Nanobody design against a HicB-like antitoxin

Our target is a bacterial HicB-like antitoxin domain-containing protein, with this sequence: MKIKAIIHSAEEGGYWAEVPALPGCITEGDSMDEIINNLEDAIKGWLEVANQSQKLDPLSKVVEIVI

Our starting nanobody, numbered sequentially along its chain, is: QVQLVESGGGLVQAGDSLRLSCAASGRTISDYSMAWFRQAPGKEREFVAAILRSGRVTYYADSVRGRFTISKDNAKNTVNLRMNSLKSEDTAIYYCAAREGHHFYVFEQGPPDVYWGQGTQVTVSS

Here is the predicted structure of the unmutated complex.
């Protein structure tokens, strides 16, 4: 599965990025190689935190899906 | 671990400017991405602004873009929020937050790996 990120040139040099499917996931990098690596790490971290932050209705069931 | 102490809050009139400061101790903020959140009475905490570890990349909530400016001073170990053209809806407790590294996650209540300050009250009267 692929996820889209938007990479912007930063005004003072370098890059920053956001991930539209993951609201609030932002990172930075000084080169294209660096920001792509930082994006991969940021996306994984965002998903890990979001999974831990879910609040559950006591009558709901939790399942884990491998994709 | 890093400790954060906010200051600079107060009572101001709509249209005024105010500068908040967040003093960090325990660790240097040069390794941290920093942010401000706020919580108005009866509302959930909401994101205001972030400045990433490099100090060169900033990100703002739409409600404050163009009015607020976040800055990071590694030498003084402080993060500042300059708030211009204040409105009554800006009334809230403002919290400083720190996350180690180049990423920040703008969750309404913040991720669990974020260090928080105790908050400073900003009240904007009309």

All the structures and binding effects we discuss are computed, not measured.

1. If we test F107N together with P112A, both in CDR3, the mutant should come out level with the starting design, our first reference. The nanobody's Phe107 lies against Trp46 and Val49 on a helix of the target, and its Pro112 also touches Val49. Ala112 has no lasting contact, while Asn107 settles on the target's loop at Pro23 and Gly24, hydrogen bonding to the Pro23 backbone. The new contacts may make up for the old, or neither may matter much. We keep neither change.

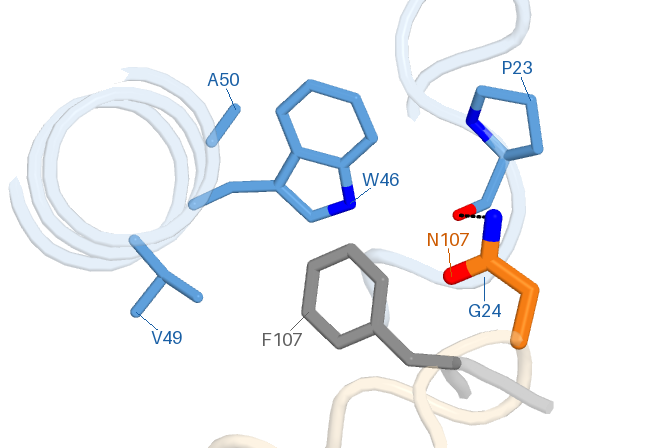
F107N near the target's Pro23, Gly24, Trp46, Val49 and Ala50, with the old side chain in gray, the new one in orange and target residues in blue. The close-ups each come from a single predicted structure, whose polar contacts are dashed; some don't hold up in repeat predictions, and the text doesn't count them.

2. Now, when it comes to V114I, predicted binding stays where it was. Neither valine nor the slightly larger isoleucine makes steady contact with the target from this part of CDR3, so the extra carbon presumably has nothing to act on. Val114 stays.

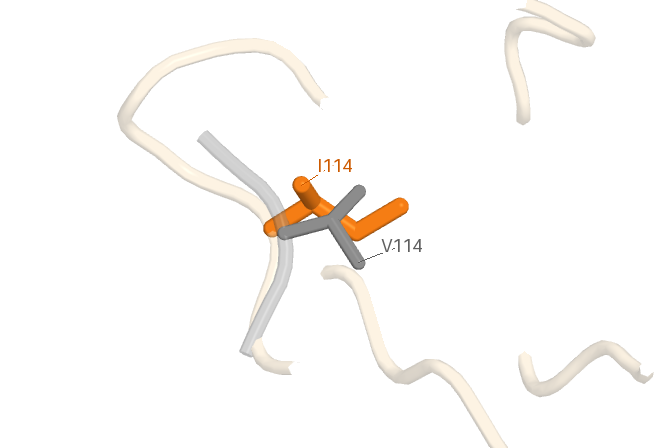
V114I, with no target residue close enough to be drawn.

3. The F107L mutant is predicted to bind about as well as the reference. Leucine rests on the target's Trp46 and Val49 just as phenylalanine does, which suggests that this contact has no need of an aromatic ring. The reference is unchanged.

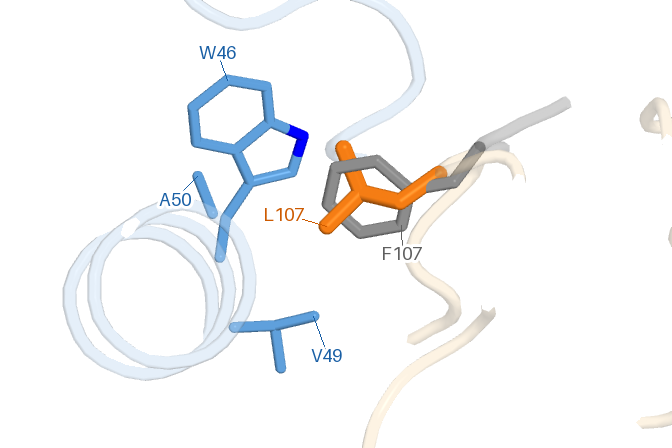
F107L beside the target's Trp46, Val49 and Ala50.

4. If we try F107W, it should finish even with the reference. Tryptophan keeps the contacts with the target's Trp46 and Val49, reaches Ala50 and hydrogen bonds to the Pro23 backbone. The nanobody's His103 also gains a hydrogen bond to the backbone of the target's Ala42. These additions bring no predicted benefit, and the contacts don't tell us why. We stay with Phe107.

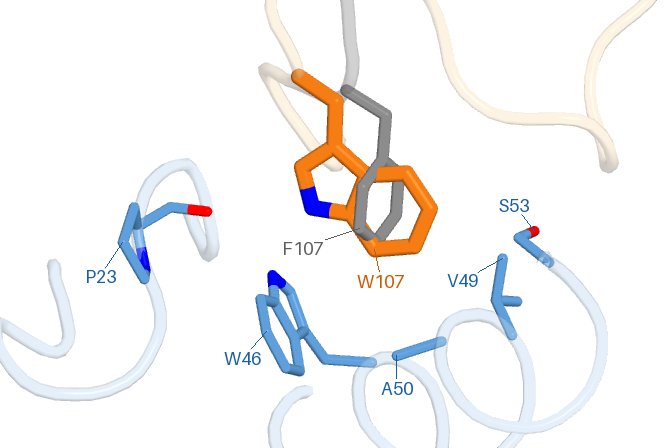
F107W among the target's Pro23, Trp46, Val49, Ala50 and Ser53.

5. With L52N, in CDR2, predicted binding gets far worse. The nanobody's Leu52 lies across a strand of the target, at Ile26, Thr27 and Glu28. With asparagine there, the complex cannot be placed with confidence, so we have no new contacts to read. Asparagine is close to leucine in size but polar, and it may be a poor substitute where a nonpolar side chain covers the strand. We keep Leu52.

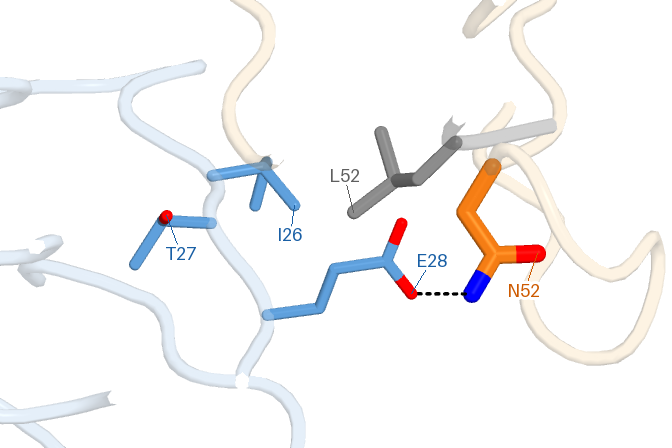
L52N with the target's Ile26, Thr27 and Glu28.

6. The H103T mutant is predicted to bind better than the reference. In CDR3, His103 hydrogen bonds to the target's Thr27 and Asp41, and sits between the strand and the helix residues Asn38, Asp41 and Ala42. Threonine keeps the bond to Thr27 and the packing on Thr27 and Ala42, but gives up Asn38 and Asp41. Nearby, the nanobody's Val106 now touches the target's Ile26. Perhaps a compact polar side chain lets the loop seat more comfortably against the strand. This mutant becomes the reference.

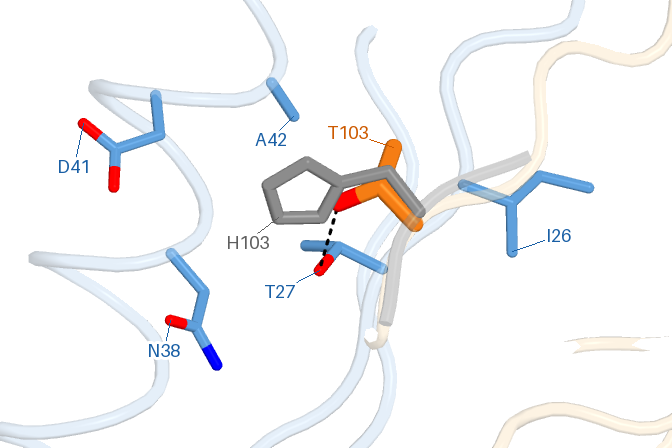
H103T among the target's Ile26, Thr27, Asn38, Asp41 and Ala42.

7. If we test L52S, it should fall behind the reference. Serine trades leucine's packing on the target's Thr27 and Glu28 for a hydrogen bond to Glu28. Around it, the nanobody's Arg56 gains contact with Ala10 and a salt bridge to Glu28. But the nanobody's Tyr59 comes off Trp16, its His102 loses a hydrogen bond to Glu28, and its Tyr105 loses one to the Trp46 backbone. Taken with the asparagine result, this suggests that position 52 needs nonpolar packing, which new polar contacts don't replace. Leu52 remains.

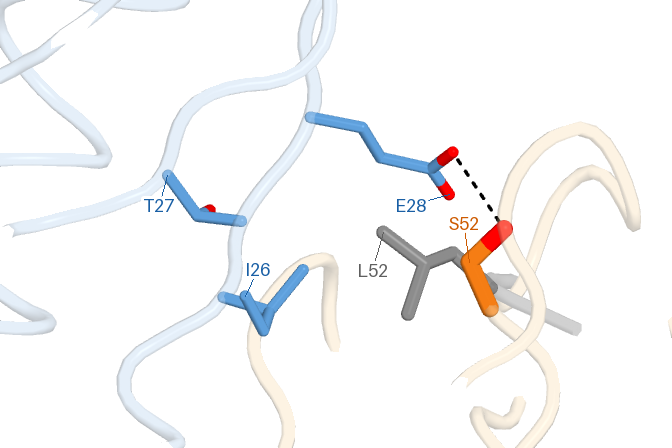
L52S against the target's Ile26, Thr27 and Glu28.

8. Turning to E108F, in CDR3, computed binding gets better. Glu108 has no steady partner on the target, whereas phenylalanine lies on Trp46, Val49 and Ala50. Its neighbor in the nanobody, Phe107, leaves Trp46 and Val49 for the target's Pro23 and Gly24. The likely advantage is that the helix patch and the loop are now covered at once, with a hydrophobic ring in place of a charge beside a nonpolar surface. We carry E108F forward with H103T.

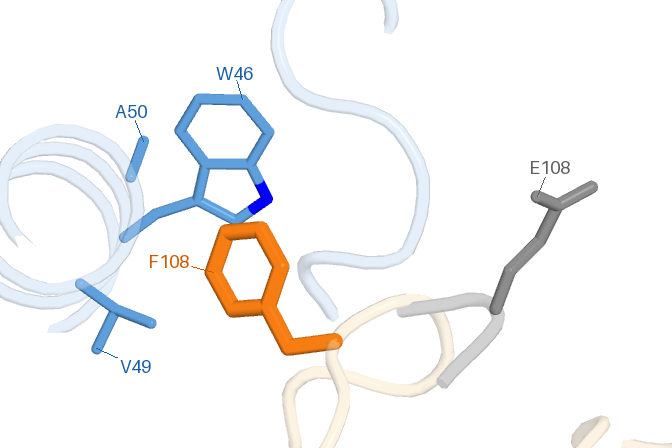
E108F at the target's Trp46, Val49 and Ala50, with the old binder laid onto the new pose.

9. The Y105D mutant is predicted to bind far worse. The nanobody's Tyr105 fits between the target's strand and helix, touching Cys25, Ala42, Gly45 and Trp46 and hydrogen bonding to the backbone of Ala42 and Trp46. Aspartate touches and hydrogen bonds to Trp46 alone. The nanobody's Val106 also loses Ile26, and its Phe107 loses Gly24. A short, charged side chain probably leaves this largely nonpolar space unfilled and is costly to bury. We keep the tyrosine.

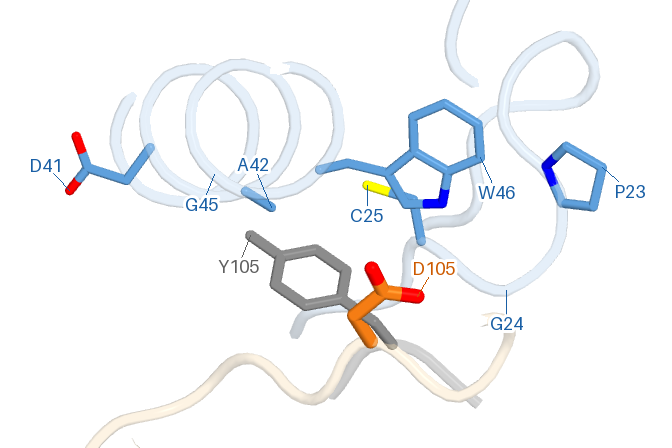
Y105D with the target's Pro23, Gly24, Cys25, Asp41, Ala42, Gly45 and Trp46.

10. If we try F108W, it should come out level with the reference. Tryptophan covers the same target residues as phenylalanine: Trp46, Val49 and Ala50. Either ring seems sufficient for this patch, and Phe108 stays.

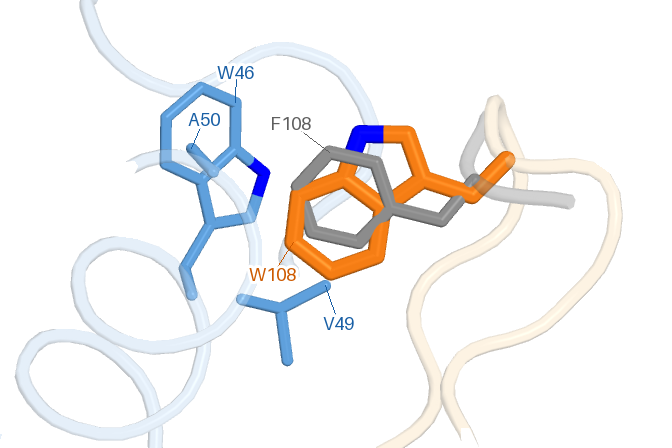
F108W over the target's Trp46, Val49 and Ala50.

11. Now, with F104W and Y105W together, predicted binding holds steady. The nanobody's residue 104 keeps its backbone hydrogen bond with the backbone of the target's Ile26, and tryptophan adds some packing there. Trp105 still touches the target's Cys25, Gly45 and Trp46 and bonds to the Ala42 backbone. It gains Val49, but loses the packing on Ala42 and the bond to Trp46. So another large ring that can donate a hydrogen bond appears acceptable at 105, at least in this pairing. Neither change is kept.

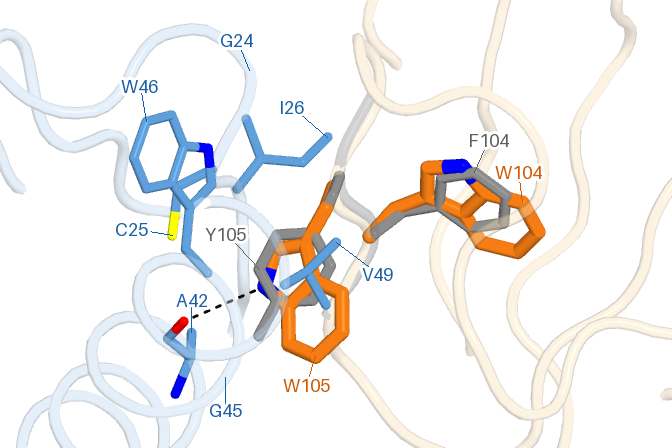
F104W and Y105W among the target's Gly24, Cys25, Ile26, Ala42, Gly45, Trp46 and Val49.

12. The mutant with V57F and Y59F, both in CDR2, is predicted to bind better. The nanobody's Val57 touches only the target's Trp16, while Phe57 spreads across the strands to Ala10, Tyr15, Trp16 and Glu28. Phe59 rests on Trp16 and Ile26, as the tyrosine does. Elsewhere, the nanobody's His102 gains a backbone-to-backbone hydrogen bond with Glu28, and its Arg56 lets go of Glu12. Broader aromatic coverage of the sheet is a plausible reason for the gain, though we cannot divide the credit between the changes. Both enter the reference.

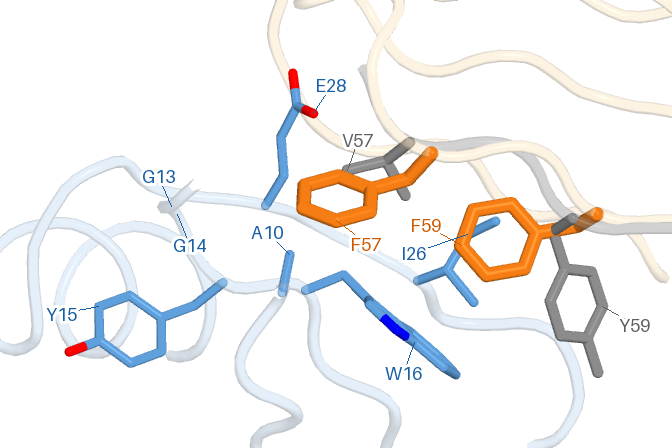
V57F and Y59F with the target's Ala10, Gly13, Gly14, Tyr15, Trp16, Ile26 and Glu28.

13. If we test F107N on its own in this newer reference, the two should come out about even. Like phenylalanine, asparagine sits on the target's Pro23 and Gly24, and it adds a hydrogen bond to the Pro23 backbone. That bond may do little more than replace one to water. Phe107 stays.

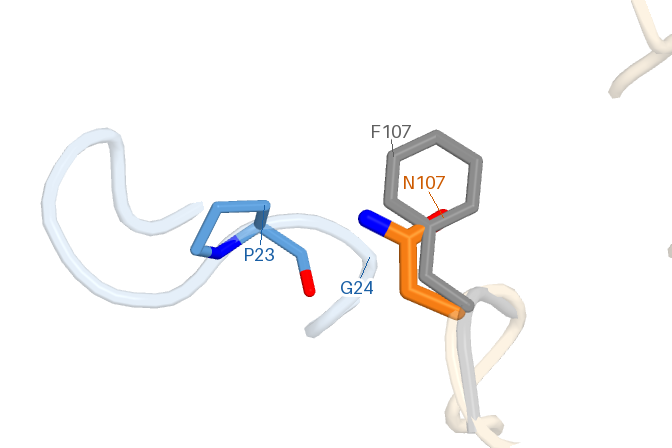
F107N beside the target's Pro23 and Gly24.

14. When it comes to H102Y, in CDR3, predicted binding gets worse. The nanobody's His102 hydrogen bonds through its backbone to the target's Thr27 and Glu28, and through its side chain to Glu28. Tyrosine preserves the backbone bonds and the packing on Glu28, and it reaches the target's Asn38, but the side-chain bond is gone. We can infer that histidine suits the acidic Glu28 in a way that extra bulk cannot make up for. We keep His102.

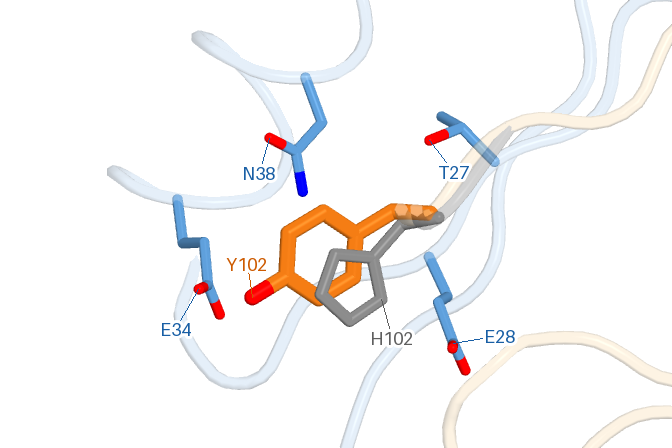
H102Y near the target's Thr27, Glu28, Glu34 and Asn38.

15. The F59V mutant is predicted to bind worse than the reference. The nanobody's Phe59 spans the target's Trp16 and Ile26, whereas valine touches only Ile26. Tyrosine also spans both, so the position seems to need the reach of a ring as well as a nonpolar surface. Phe59 remains.

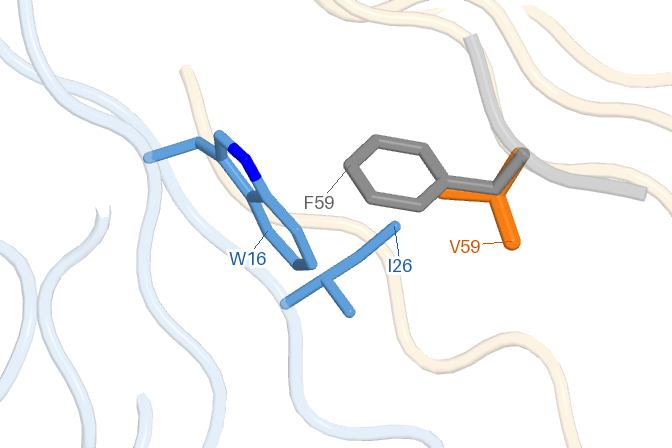
F59V with the target's Trp16 and Ile26.

16. If we combine T103L and Y105F, the mutant should land far behind the reference. The nanobody shifts on the target. Leu103 loses threonine's hold on the target's Thr27 and Ala42, and only grazes Gly24 and Ile26. Phe105 loses tyrosine's contacts between strand and helix, and is left with a backbone hydrogen bond to Gly24. The nanobody's His102 gives up its original hydrogen bonds for a new one to Thr27 and contact with Asn38, while its Arg56 forms a salt bridge with Glu28. Each change removes a hydroxyl that may help locate CDR3, and leucine adds bulk, but we cannot say which is responsible. We drop both.

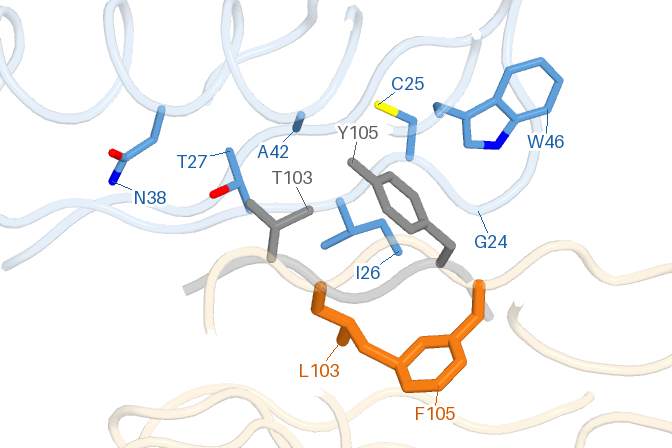
T103L and Y105F with the target's Gly24, Cys25, Ile26, Thr27, Asn38, Ala42 and Trp46.

17. Moving to F59I with H102Y, computed binding gets far worse. Ile59, like valine, touches the target's Ile26 but misses Trp16. Tyr102 again reaches Asn38 and lacks the side-chain bond to Glu28, and the nanobody's Leu52 loses contact with Thr27. The drop is larger than for H102Y alone, which suggests that the two changes each carry a cost. The reference stands.

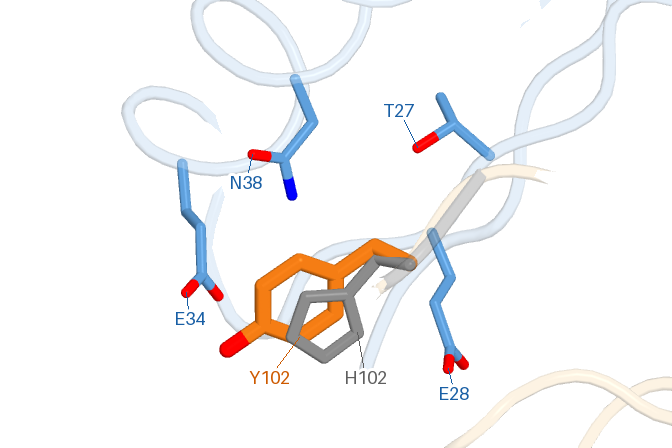
H102Y beside the target's Thr27, Glu28, Glu34 and Asn38.

18. The F107L mutant, made in the current reference, is predicted to bind about as well. Leucine takes over phenylalanine's contacts with the target's Pro23 and Gly24. Whether it faces the helix or the loop, position 107 appears undemanding, and we leave it alone.

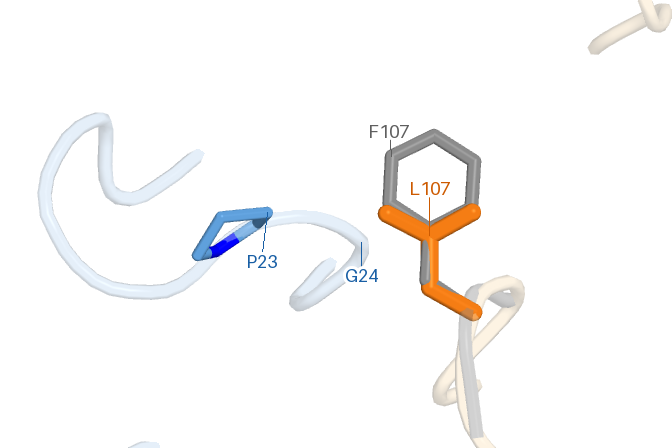
F107L next to the target's Pro23 and Gly24.

19. If we test S54F, in CDR2, it should come out level with the reference. The nanobody's Ser54 hydrogen bonds to the target's Glu28 through both backbone and side chain. Phenylalanine keeps the backbone bond and replaces the other with packing along Glu28, Gly29 and Asp30. The exchange seems roughly even, and Ser54 stays.

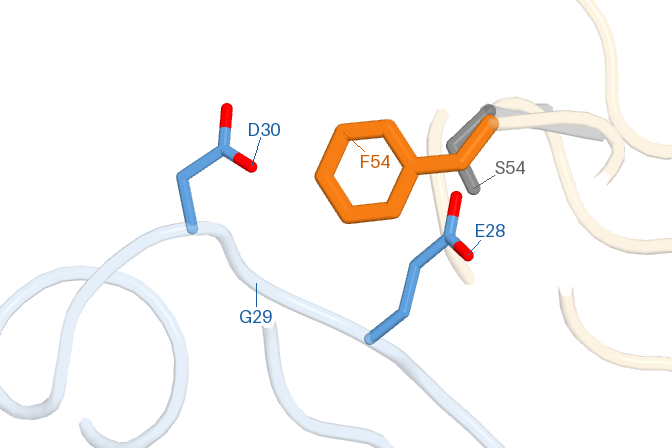
S54F along the target's Glu28, Gly29 and Asp30.

Our best design overall is mutant 12, which carries V57F, Y59F, H103T and E108F. It has a confidently modelled interface and is predicted to bind far better than the starting nanobody.

Here is its sequence: QVQLVESGGGLVQAGDSLRLSCAASGRTISDYSMAWFRQAPGKEREFVAAILRSGRFTFYADSVRGRFTISKDNAKNTVNLRMNSLKSEDTAIYYCAAREGHTFYVFFQGPPDVYWGQGTQVTVSS

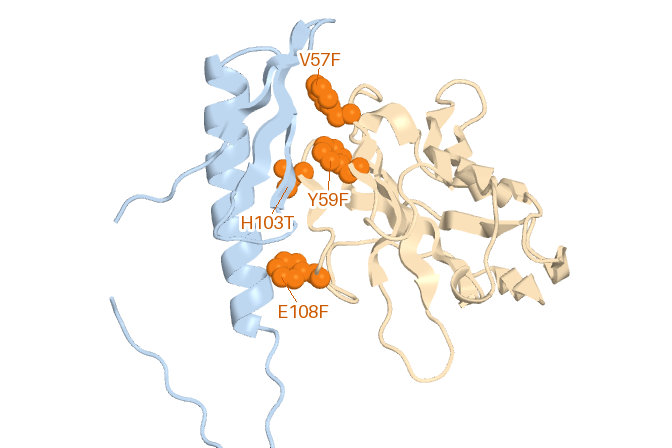
The whole final complex, with the target in pale blue, the nanobody in pale orange and the side chains that differ from the start as orange spheres.

So what does this target want from a binder? The predictions favor a CDR3 that runs along the target's Gly24 to Glu28, held by backbone hydrogen bonds from nanobody positions 102, 104 and 106. They favor histidine at 102, facing the target's Glu28, and a compact, polar threonine at 103, facing Thr27. At 105 they favor a large ring that can hydrogen bond to the Ala42 backbone, and at 108, phenylalanine or tryptophan to cover the target's Trp46, Val49 and Ala50.

In CDR2, they favor the nonpolar Leu52 on the target's strand and aromatic rings at 57 and 59 around the target's Trp16. The nanobody's Arg53, Ser54 and Arg56 supply polar contacts to the target's Glu28 and Asp30. Position 107 accepts quite different side chains, and the changes tried at 54, 104, 112 and 114 make little predicted difference.

The predictions argue against asparagine or serine at 52, branched aliphatic side chains at 59, tyrosine at 102, aspartate at 105, and the pairing of Leu103 with Phe105. Overall, they favor covering the target's nonpolar patches while preserving the hydrogen bonds that hold CDR3 in place.